The starting design was an antibody Fv modelled against a helix and the neighbouring strands of a bacterial DUF2188 domain-containing protein. Every structure and outcome below reflects how a predictive model saw the interface, and none was measured in a laboratory.

Target sequence: MAKQDTHHVVPNPDGGWNVKRGGGQKASHHTETKAEAEKIARGISKNQGTELIIHGKDGKIQRKDSHGNDPYPPQG

Starting design: VH: QVQLVQSGAEVKKPGASVKVSCKGSGYTSTSASIHWVRQAPGQRLEWIGEIIISYGLIYYNQKFKGRVTLTVDISASTAYMELSSLRSEDTAVYYCARHDFRRPGGPLRVVWGQGTLVTVSS VL: DVVMTQSPLSLPVTPGEPASISCRSSQSLLYDDGDTLLNWYLQKPGQSPQLLIYGASKRASGVPDRFSGSGSGTDFTLKISRVEAEDVGVYYCMQDLQDPYTFGQGTKVEIK

Predicted starting complex, target first:
């Protein structure tokens, strides 16, 4: 029902990595390492129920994780 | 210039709690994380956890699970670490350290507080 | 937990001479983008730790170029090309690849 809302880990052209919301304007966080960007983005994605999208250095998508827009979440 | 000033030394008995404050000054933003690290006498540094200020995301070293609470008061530019059920082995200097996320270009910079000695004795 | 092991644990040095400190991790610190999540800290006597090197080889802000880091995978080295009196203190390697972040035992550098 609801459209997928996303958070992304993307390379920054000037070095490092950005955490940004999908369709968003500005990066919410910039980090030196991809590992730190993923840690932050995963935490945000889980808290807000968005899909996490991890990009490589070339900008192409490497991984996707669904955290909250699954219409049939695992049963308890 | 960014500075972190921590609260003063504490002497506690086993079973008590301690809350260490870490006040930032000098144009601090919420696009940062605060790490907490301790150093017992003669021992290596030990990471306690991290709080990502703008989202309130908290990551703990599982060694302290259930005994440590990290919080931040954004309006006061102050981070807190509370450690409960104190034991003698919790005697250490406790440090806060700030990583800014909004530093594109240039070398990485981390700012540390001066440390807070917490002594736990009977 | 990732175990970080330093050698030597004590390193007496003569001013003006080079120094070298080794660090070994119990697992690779290489991330999927080619970054290596290994840092070096110096804690001078009576002071808070200060970051010297991040990403195995990158100098932090304000760190003199006599400090250099190298290595990859599990084996890392910090070198001081010409030790100065202000370089005394305890040097720690630290990994920030995965929680909990962990530090080595430290290497105490002192003037002999």
């Amino acid at each position: 029902m609801a459209k997928q809302d996303t958070h992304h880990v993307v390379p920054n052209p000037d070095g490092g990595w950005n955490v940004k919301r999908g369709g968003g304007q500005k990066a919410s966080h910039h980090t030196e390492t991809k590992a730190e960007a993923e840690k932050i983005a995963r935490g945000i994605s889980k808290n807000q129920g968005t899909e996490l999208i991890i990009h490589g250095k070339d900008g192409k998508i490497q991984r996707k994780d669904s955290h909250g827009n699954d219409p049939y979440p695992p049963q308890g | 210039q960014v500075q972190l000033v921590q609260s003063g030394a504490e002497v506690k008995k086993p079973g008590a709690s301690v809350k260490v404050s870490c006040k930032g000054s000098g144009y601090t933003s919420t696009s940062a994380s605060i790490h907490w690290v301790r150093q017992a006498p003669g021992q290596r540094l030990e990471w306690i956890g991290e709080i990502i200020i703008s989202y309130g995301l908290i990551y703990y070293n599982q060694k302290f699970k259930g005994r440590v609470t990290l919080t931040v008061d954004i309006s006061a530019s102050t981070a807190y670490m509370e450690l409960s059920s104190l034991r003698s082995e919790d005697t250490a200097v406790y440090y806060c350290a700030r990583h800014d996320f909004r530093r594109p270009g240039g070398p990485l910079r981390v700012v540390w507080g001066q440390g807070t000695l917490v002594t736990v004795s009977s | 937990d990732v175990v970080m092991t330093q050698s030597p644990l004590s390193l007496p040095v003569t001013p003006g001479e080079p120094a070298s400190i080794s660090c070994r991790s119990s697992q690779s610190l290489l991330y999927d983008d080619g970054d290596t999540l290994l840092n070096w800290y110096l804690q001078k006597p009576g002071q808070s730790p200060q970051l010297l090197i991040y990403g195995a080889s990158k100098r932090a802000s304000g760190v003199p170029d006599r400090f250099s880091g190298s290595g990859s995978g599990t084996d890392f080295t910090l070198k001081i090309s010409r030790v100065e009196a202000e370089d005394v203190g305890v040097y720690y390697c630290m990994q920030d690849l995965q929680d909990p972040y962990t530090f080595g035992q430290g290497t105490k550098v002192e003037i002999k």

Residues were numbered sequentially along each chain, not by an antibody scheme. Heavy-chain CDR-H2 and F101 covered target H29, I40, G43 and I44, while light-chain CDR-L1 lay against target W17, K34, A35 and E38. Between these patches, target K39 formed salt bridges with heavy-chain E50 and light-chain D99. Each design was made from the best so far, the incumbent, and compared with it.

The first design combined L to E at heavy-chain position 57 with D to R at light-chain position 35, and predicted affinity decreased sharply. The leucine had rested on target G43, while the aspartate had only grazed target E32, T33 and K34. No reliable pose emerged. A carboxylate may have suited the nonpolar helix surface poorly, or the arginine may have been repelled by target K34.

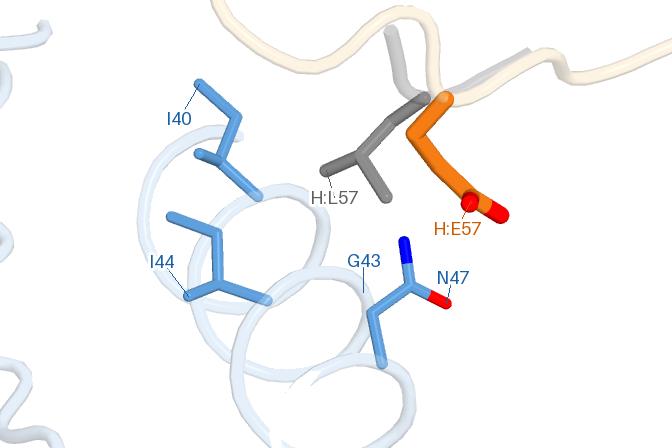
L to E at heavy-chain position 57 is overlaid on the earlier pose near target I40, G43, I44 and N47, with the old side chain gray, the new one orange and target residues blue. Only one of the repeated predictions is pictured each time, with dashes for its possible hydrogen bonds; the text goes by what most predictions agree on, which may be fewer bonds.

A design with S to D at heavy-chain position 54 and Y to H at heavy-chain position 59 ranked worse. The aspartate lost the serine's hydrogen bond to target H29. The histidine still lay against target K39 but, perhaps because it is shorter than tyrosine, no longer bonded to its backbone. Heavy-chain Y55 also lost its hydrogen bond to target S28.

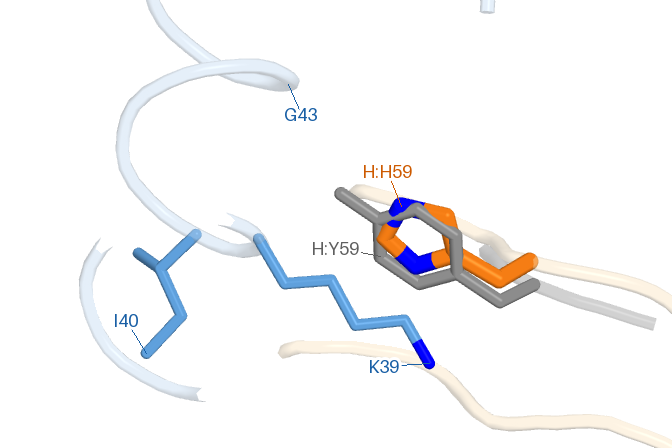
Y to H at heavy-chain position 59 is shown with target K39, I40 and G43.

Two light-chain substitutions, Y to F at position 31 and D to K at position 33, were expected to reduce affinity. Phenylalanine preserved the ring's packing but lacked the hydroxyl that had bonded to target E38. The aspartate had touched target W17, K34 and K57, with hydrogen bonds to W17 and K57, whereas lysine made no lasting contact. A positive charge was probably unwelcome beside two target lysines.

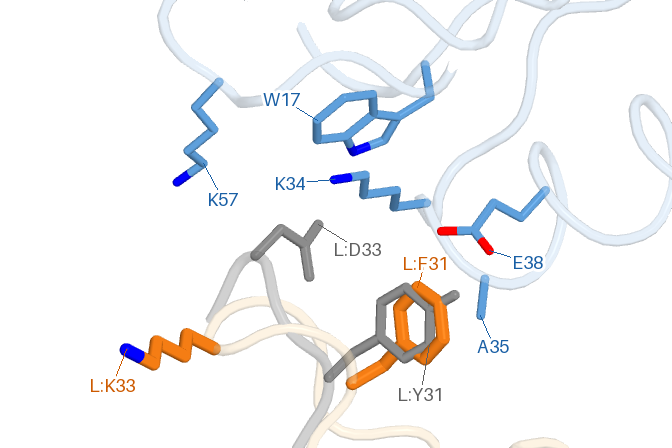
Light-chain Y to F at position 31 and D to K at position 33 appear with target W17, K34, E38 and K57.

With Y to L at heavy-chain position 55 and D to Y at light-chain position 33, the design ranked far worse. The heavy-chain tyrosine had bonded to target S28 and leaned on H29 and I44, and the light-chain aspartate had bonded to target W17. The complex could not be placed with confidence, and either replacement could have been responsible.

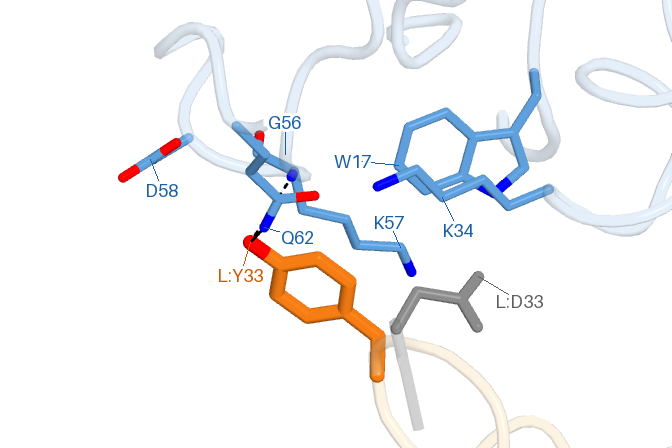
D to Y at light-chain position 33 is shown near target W17, K34 and K57.

Heavy-chain Y to R at position 59 and F to A at position 101 decreased predicted affinity. This removed one ring from target K39 and another from target H29, T31, E36 and I40. The new pose was uncertain, although arginine near a lysine and the gap left by alanine were both plausible costs.

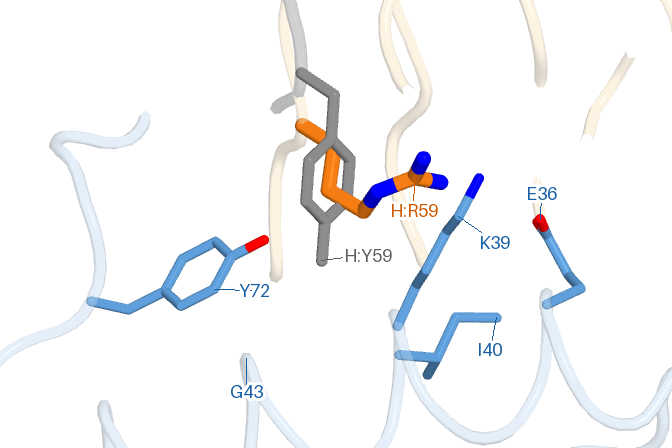
Y to R at heavy-chain position 59 is drawn with target E36, K39, I40 and G43.

Heavy-chain Y to Q at position 59 and R to Y at position 103 were expected to reduce affinity greatly. Again there was no dependable pose. The arginine had merely brushed target H30, which cast suspicion on the loss of tyrosine from target K39, though the new ring at position 103 might also have interfered.

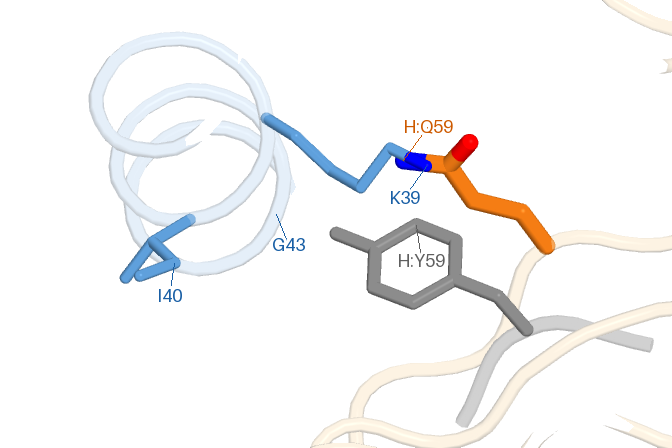
Y to Q at heavy-chain position 59 appears beside target K39, I40 and G43.

With H to K at heavy-chain position 99 and D to S at light-chain position 96, predicted affinity increased, and this design became the incumbent. The histidine had scarcely reached target E36, but lysine formed salt bridges with both E32 and E36, while heavy-chain F101 lost its packing on E36. Neither residue at light-chain position 96 held a target contact. A long cation facing the acidic patch was the likeliest explanation, although removing the aspartate's charge may have contributed.

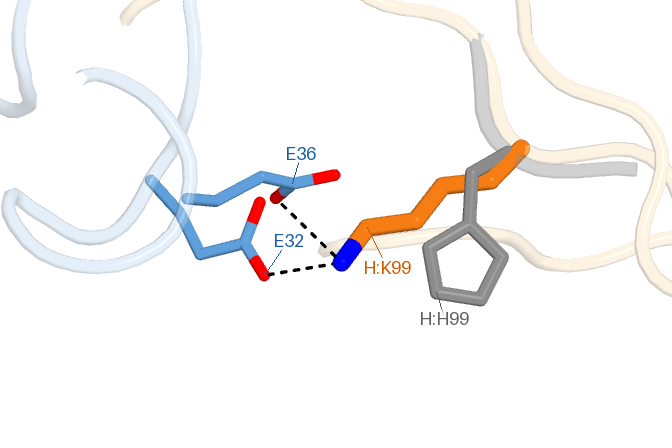
H to K at heavy-chain position 99 is shown with target E32 and E36.

A design carrying heavy-chain E to D at position 50 and P to S at position 104 ranked worse. The shorter acid kept the salt bridge to target K39 and no longer crowded the like-charged E36. However, serine gave up the proline's contact with target H30, and heavy-chain Y55 lost its bond to target S28. These losses apparently outweighed any electrostatic relief.

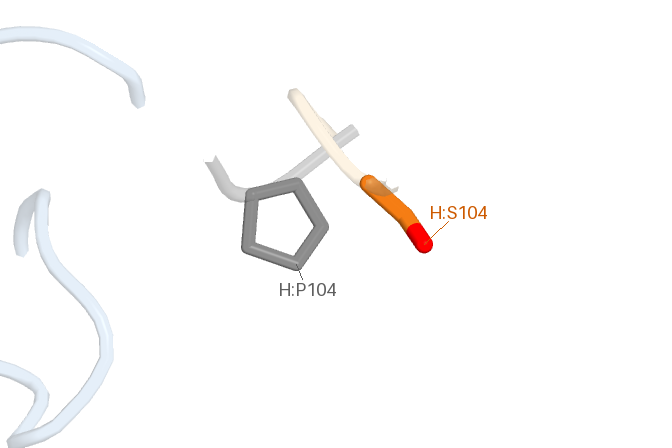
P to S at heavy-chain position 104 is shown with the old binder overlaid on the new pose and no target residue near enough to draw.

The single substitution D to S at light-chain position 35 was expected to enhance affinity and was carried forward. The aspartate had hovered near target E32, T33 and K34, whereas serine settled against T33. Light-chain D33 gained a hydrogen bond to the backbone of target K34, and heavy-chain L57 reached target I40, although heavy-chain K99 lost its bridge to target E32. A small neutral residue probably let the loop sit more comfortably near that acid.

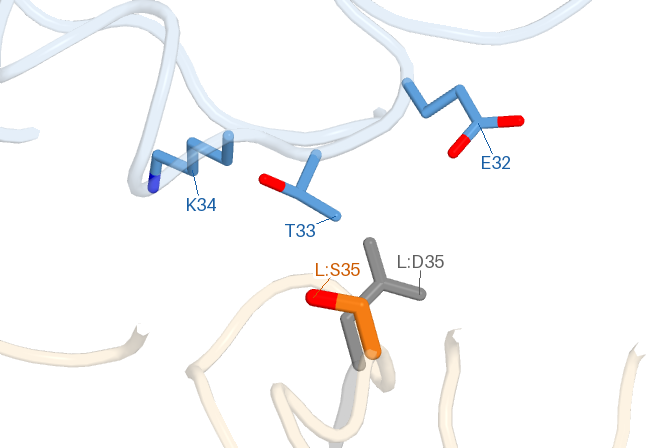
D to S at light-chain position 35 appears with target E32, T33 and K34.

Light-chain Y to F at position 31 and D to I at position 33 gave a large decrease in predicted affinity. Neither new side chain could supply the earlier hydrogen bonds, from tyrosine to target E38 and from aspartate to target W17 and the K34 backbone. Without a trustworthy pose, this explanation rested on chemistry alone.

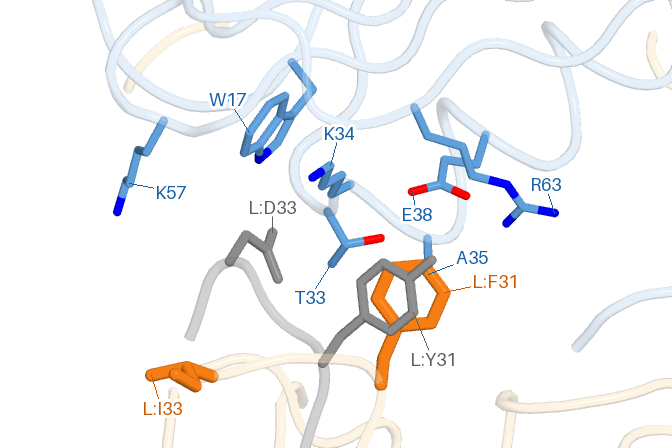
Light-chain Y to F at position 31 and D to I at position 33 are drawn with target W17, K34, E38 and K57.

Heavy-chain S to N at position 31 and I to L at position 58 left predicted affinity about the same, so the incumbent stayed. Asparagine bonded to target H29 and the S28 backbone, both of which serine had only skimmed. Position 58 lost a marginal contact with target G76. The added hydrogen bonds brought no evident net benefit.

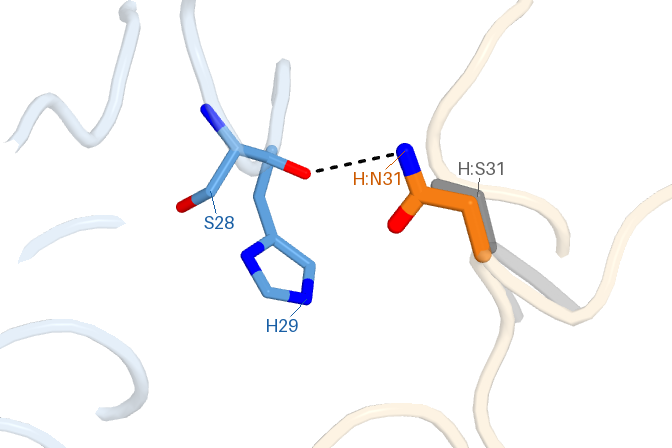
S to N at heavy-chain position 31 is shown beside target S28 and H29.

Pairing F to S at heavy-chain position 101 with D to W at light-chain position 99 was expected to reduce affinity. Serine kept none of the ring's packing around target H29, T31 and I40, and heavy-chain L57 also lost touch with I40. Tryptophan lay against target K39 but could not form the aspartate's salt bridge.

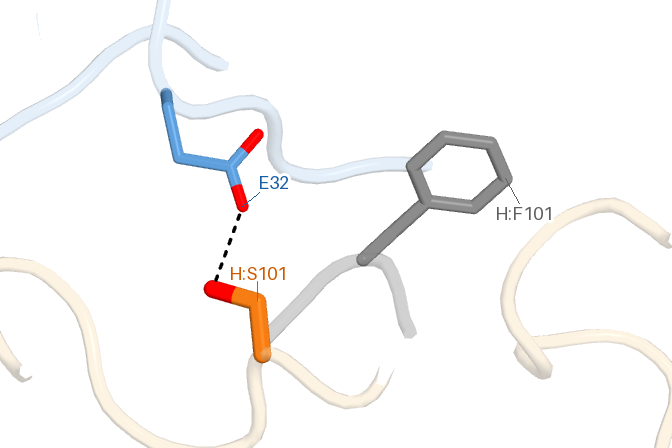
F to S at heavy-chain position 101 appears near target E32, with the old binder overlaid on the new pose.

A design with heavy-chain S to N at position 31 and R to Y at position 102 ranked better and became the incumbent. Where arginine had made only glancing contact with target H30, tyrosine packed against G15, H30 and T31 and bonded to the D14 backbone. Asparagine bonded to the target H30 backbone. Heavy-chain F101 gained a backbone-to-backbone hydrogen bond with target E32, while light-chain Y54 lost its packing there. The tyrosine seemed the likelier contributor, since asparagine had appeared in a neutral pair, but neither was tested alone.

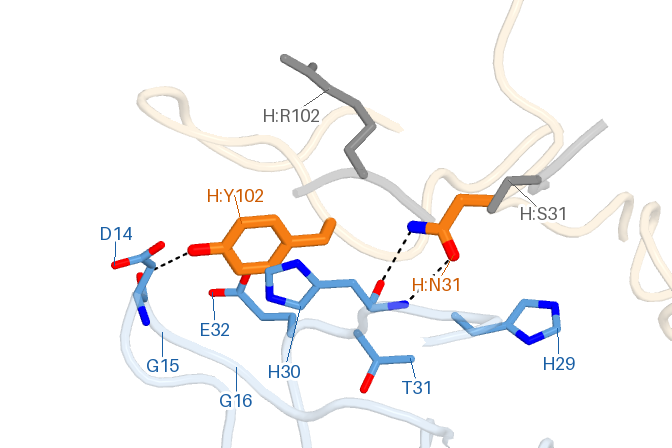
Heavy-chain R to Y at position 102 and S to N at position 31 are shown with target D14, G15, H30 and T31.

Predicted affinity decreased with Y to R at heavy-chain position 102 and Y to H at light-chain position 31. The reversion surrendered the contacts with target D14, G15 and T31 and left only a faint one with H30. Histidine retained a hydrogen bond to target E38 but no longer packed against it.

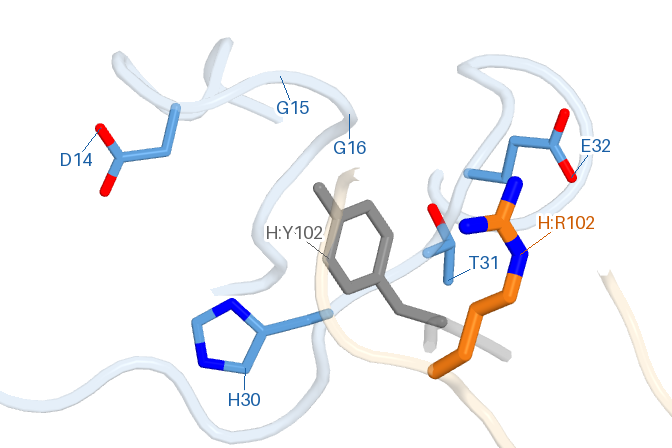
Y to R at heavy-chain position 102 is drawn with target D14, G15, H30 and T31.

With F to H at heavy-chain position 101 and D to I at light-chain position 99, the ranking was essentially unchanged and the incumbent was retained. Histidine left target I40 but kept a ring against H29 and T31, adding hydrogen bonds to H29 and E36. Isoleucine exchanged the salt bridge to target K39 for contact with P74. Heavy-chain N31 also replaced S54 in bonding to target H29. Gains and losses may have cancelled.

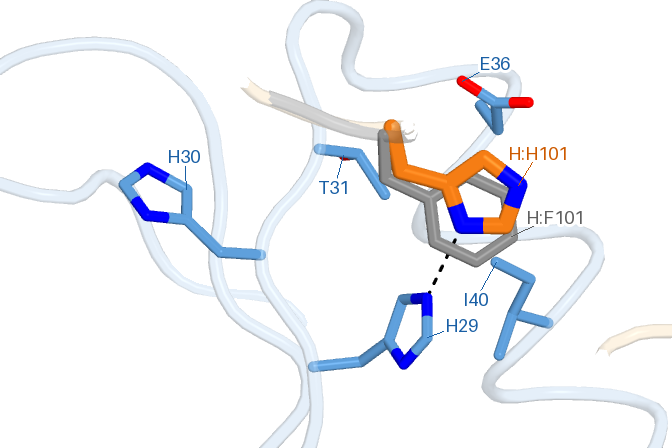
F to H at heavy-chain position 101 appears with target H29, T31, E36 and I40.

The combination of F to Y at heavy-chain position 101 and Y to M at light-chain framework position 54 ranked worse. The new tyrosine touched target E36 but lost the packing on H29 and the backbone bond with E32, and heavy-chain Y102 lost its bond to target D14. Methionine's closer contact with target E32 evidently did not compensate.

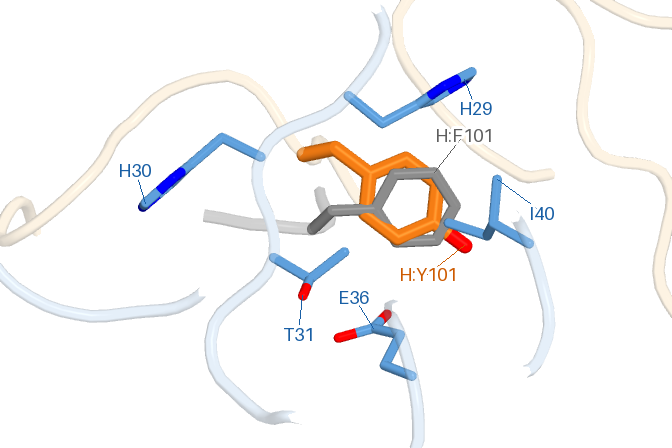
F to Y at heavy-chain position 101 is shown among target H29, T31, E36 and I40.

F to Y at heavy-chain position 101, now with Y to K at light-chain position 31, was expected to reduce affinity. The new tyrosine again lacked the contacts with target H29 and E32, suggesting that its hydroxyl shifted the ring. Lysine formed a salt bridge with target E38 in place of the earlier hydrogen bond and packing.

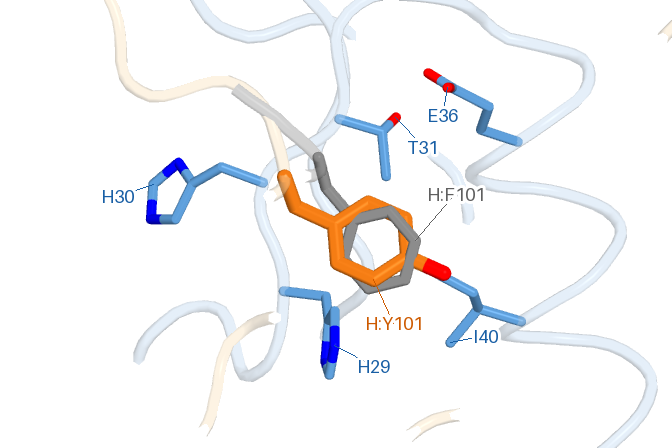
F to Y at heavy-chain position 101 is drawn beside target H29, H30, T31, E36 and I40.

With Y to F at heavy-chain position 102 and D to S at light-chain position 33, predicted affinity decreased. Phenylalanine still covered target G15, H30 and T31 but had no hydroxyl for the D14 backbone. Serine touched only target K34 and kept none of the aspartate's hydrogen bonds. Neighbouring light-chain Y31 and D32 also lost some packing.

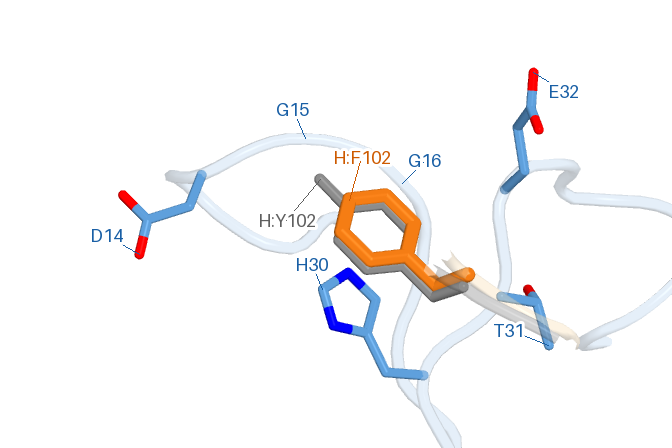
Y to F at heavy-chain position 102 appears with target D14, G15, H30 and T31.

The best design overall carried heavy-chain S to N at position 31, H to K at position 99 and R to Y at position 102, with light-chain D to S at positions 35 and 96. It ranked far better than the start, and its interface was predicted with confidence.

Final design: VH: QVQLVQSGAEVKKPGASVKVSCKGSGYTSTNASIHWVRQAPGQRLEWIGEIIISYGLIYYNQKFKGRVTLTVDISASTAYMELSSLRSEDTAVYYCARKDFYRPGGPLRVVWGQGTLVTVSS VL: DVVMTQSPLSLPVTPGEPASISCRSSQSLLYDDGSTLLNWYLQKPGQSPQLLIYGASKRASGVPDRFSGSGSGTDFTLKISRVEAEDVGVYYCMQSLQDPYTFGQGTKVEIK

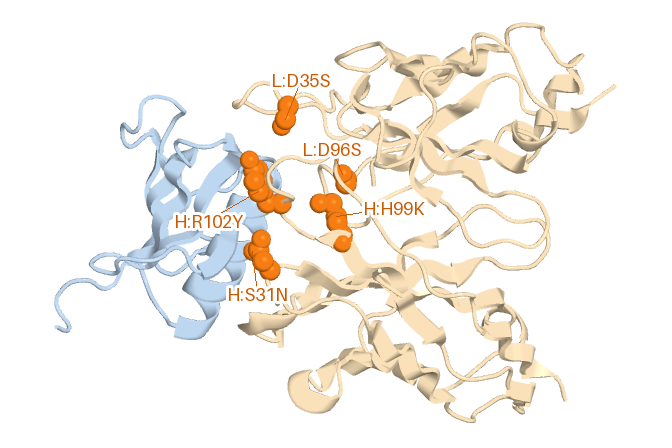
The whole final complex is shown with the target pale blue, the binder pale orange and the side chains that differ from the start as orange spheres.

The predictions favored rings along the target's strand and helix: phenylalanine, or possibly histidine, at heavy-chain position 101 against target H29 and T31, and tyrosines at heavy-chain position 102 by target D14 and H30, heavy-chain position 59 by target K39, and light-chain position 31 by target E38. Each of these tyrosines both packed and hydrogen-bonded, while heavy-chain Y55 and L57 covered the nonpolar surface around target I44. Complementary charge was also favored, with lysine at heavy-chain position 99 facing target E36 and aspartate at light-chain position 33 among target W17, K34 and K57. Light-chain position 35 did best with a small, neutral serine. Acids remained around target K39, although light-chain D99 was replaced in one pair without net cost.

The predictions disfavored designs that replaced light-chain Y31 or D33 or heavy-chain Y59 or Y102, charged heavy-chain position 57, or put a small residue or tyrosine at heavy-chain position 101. Only the serine at light-chain position 35 was tested in isolation, so the other preferences remained inferences from paired substitutions.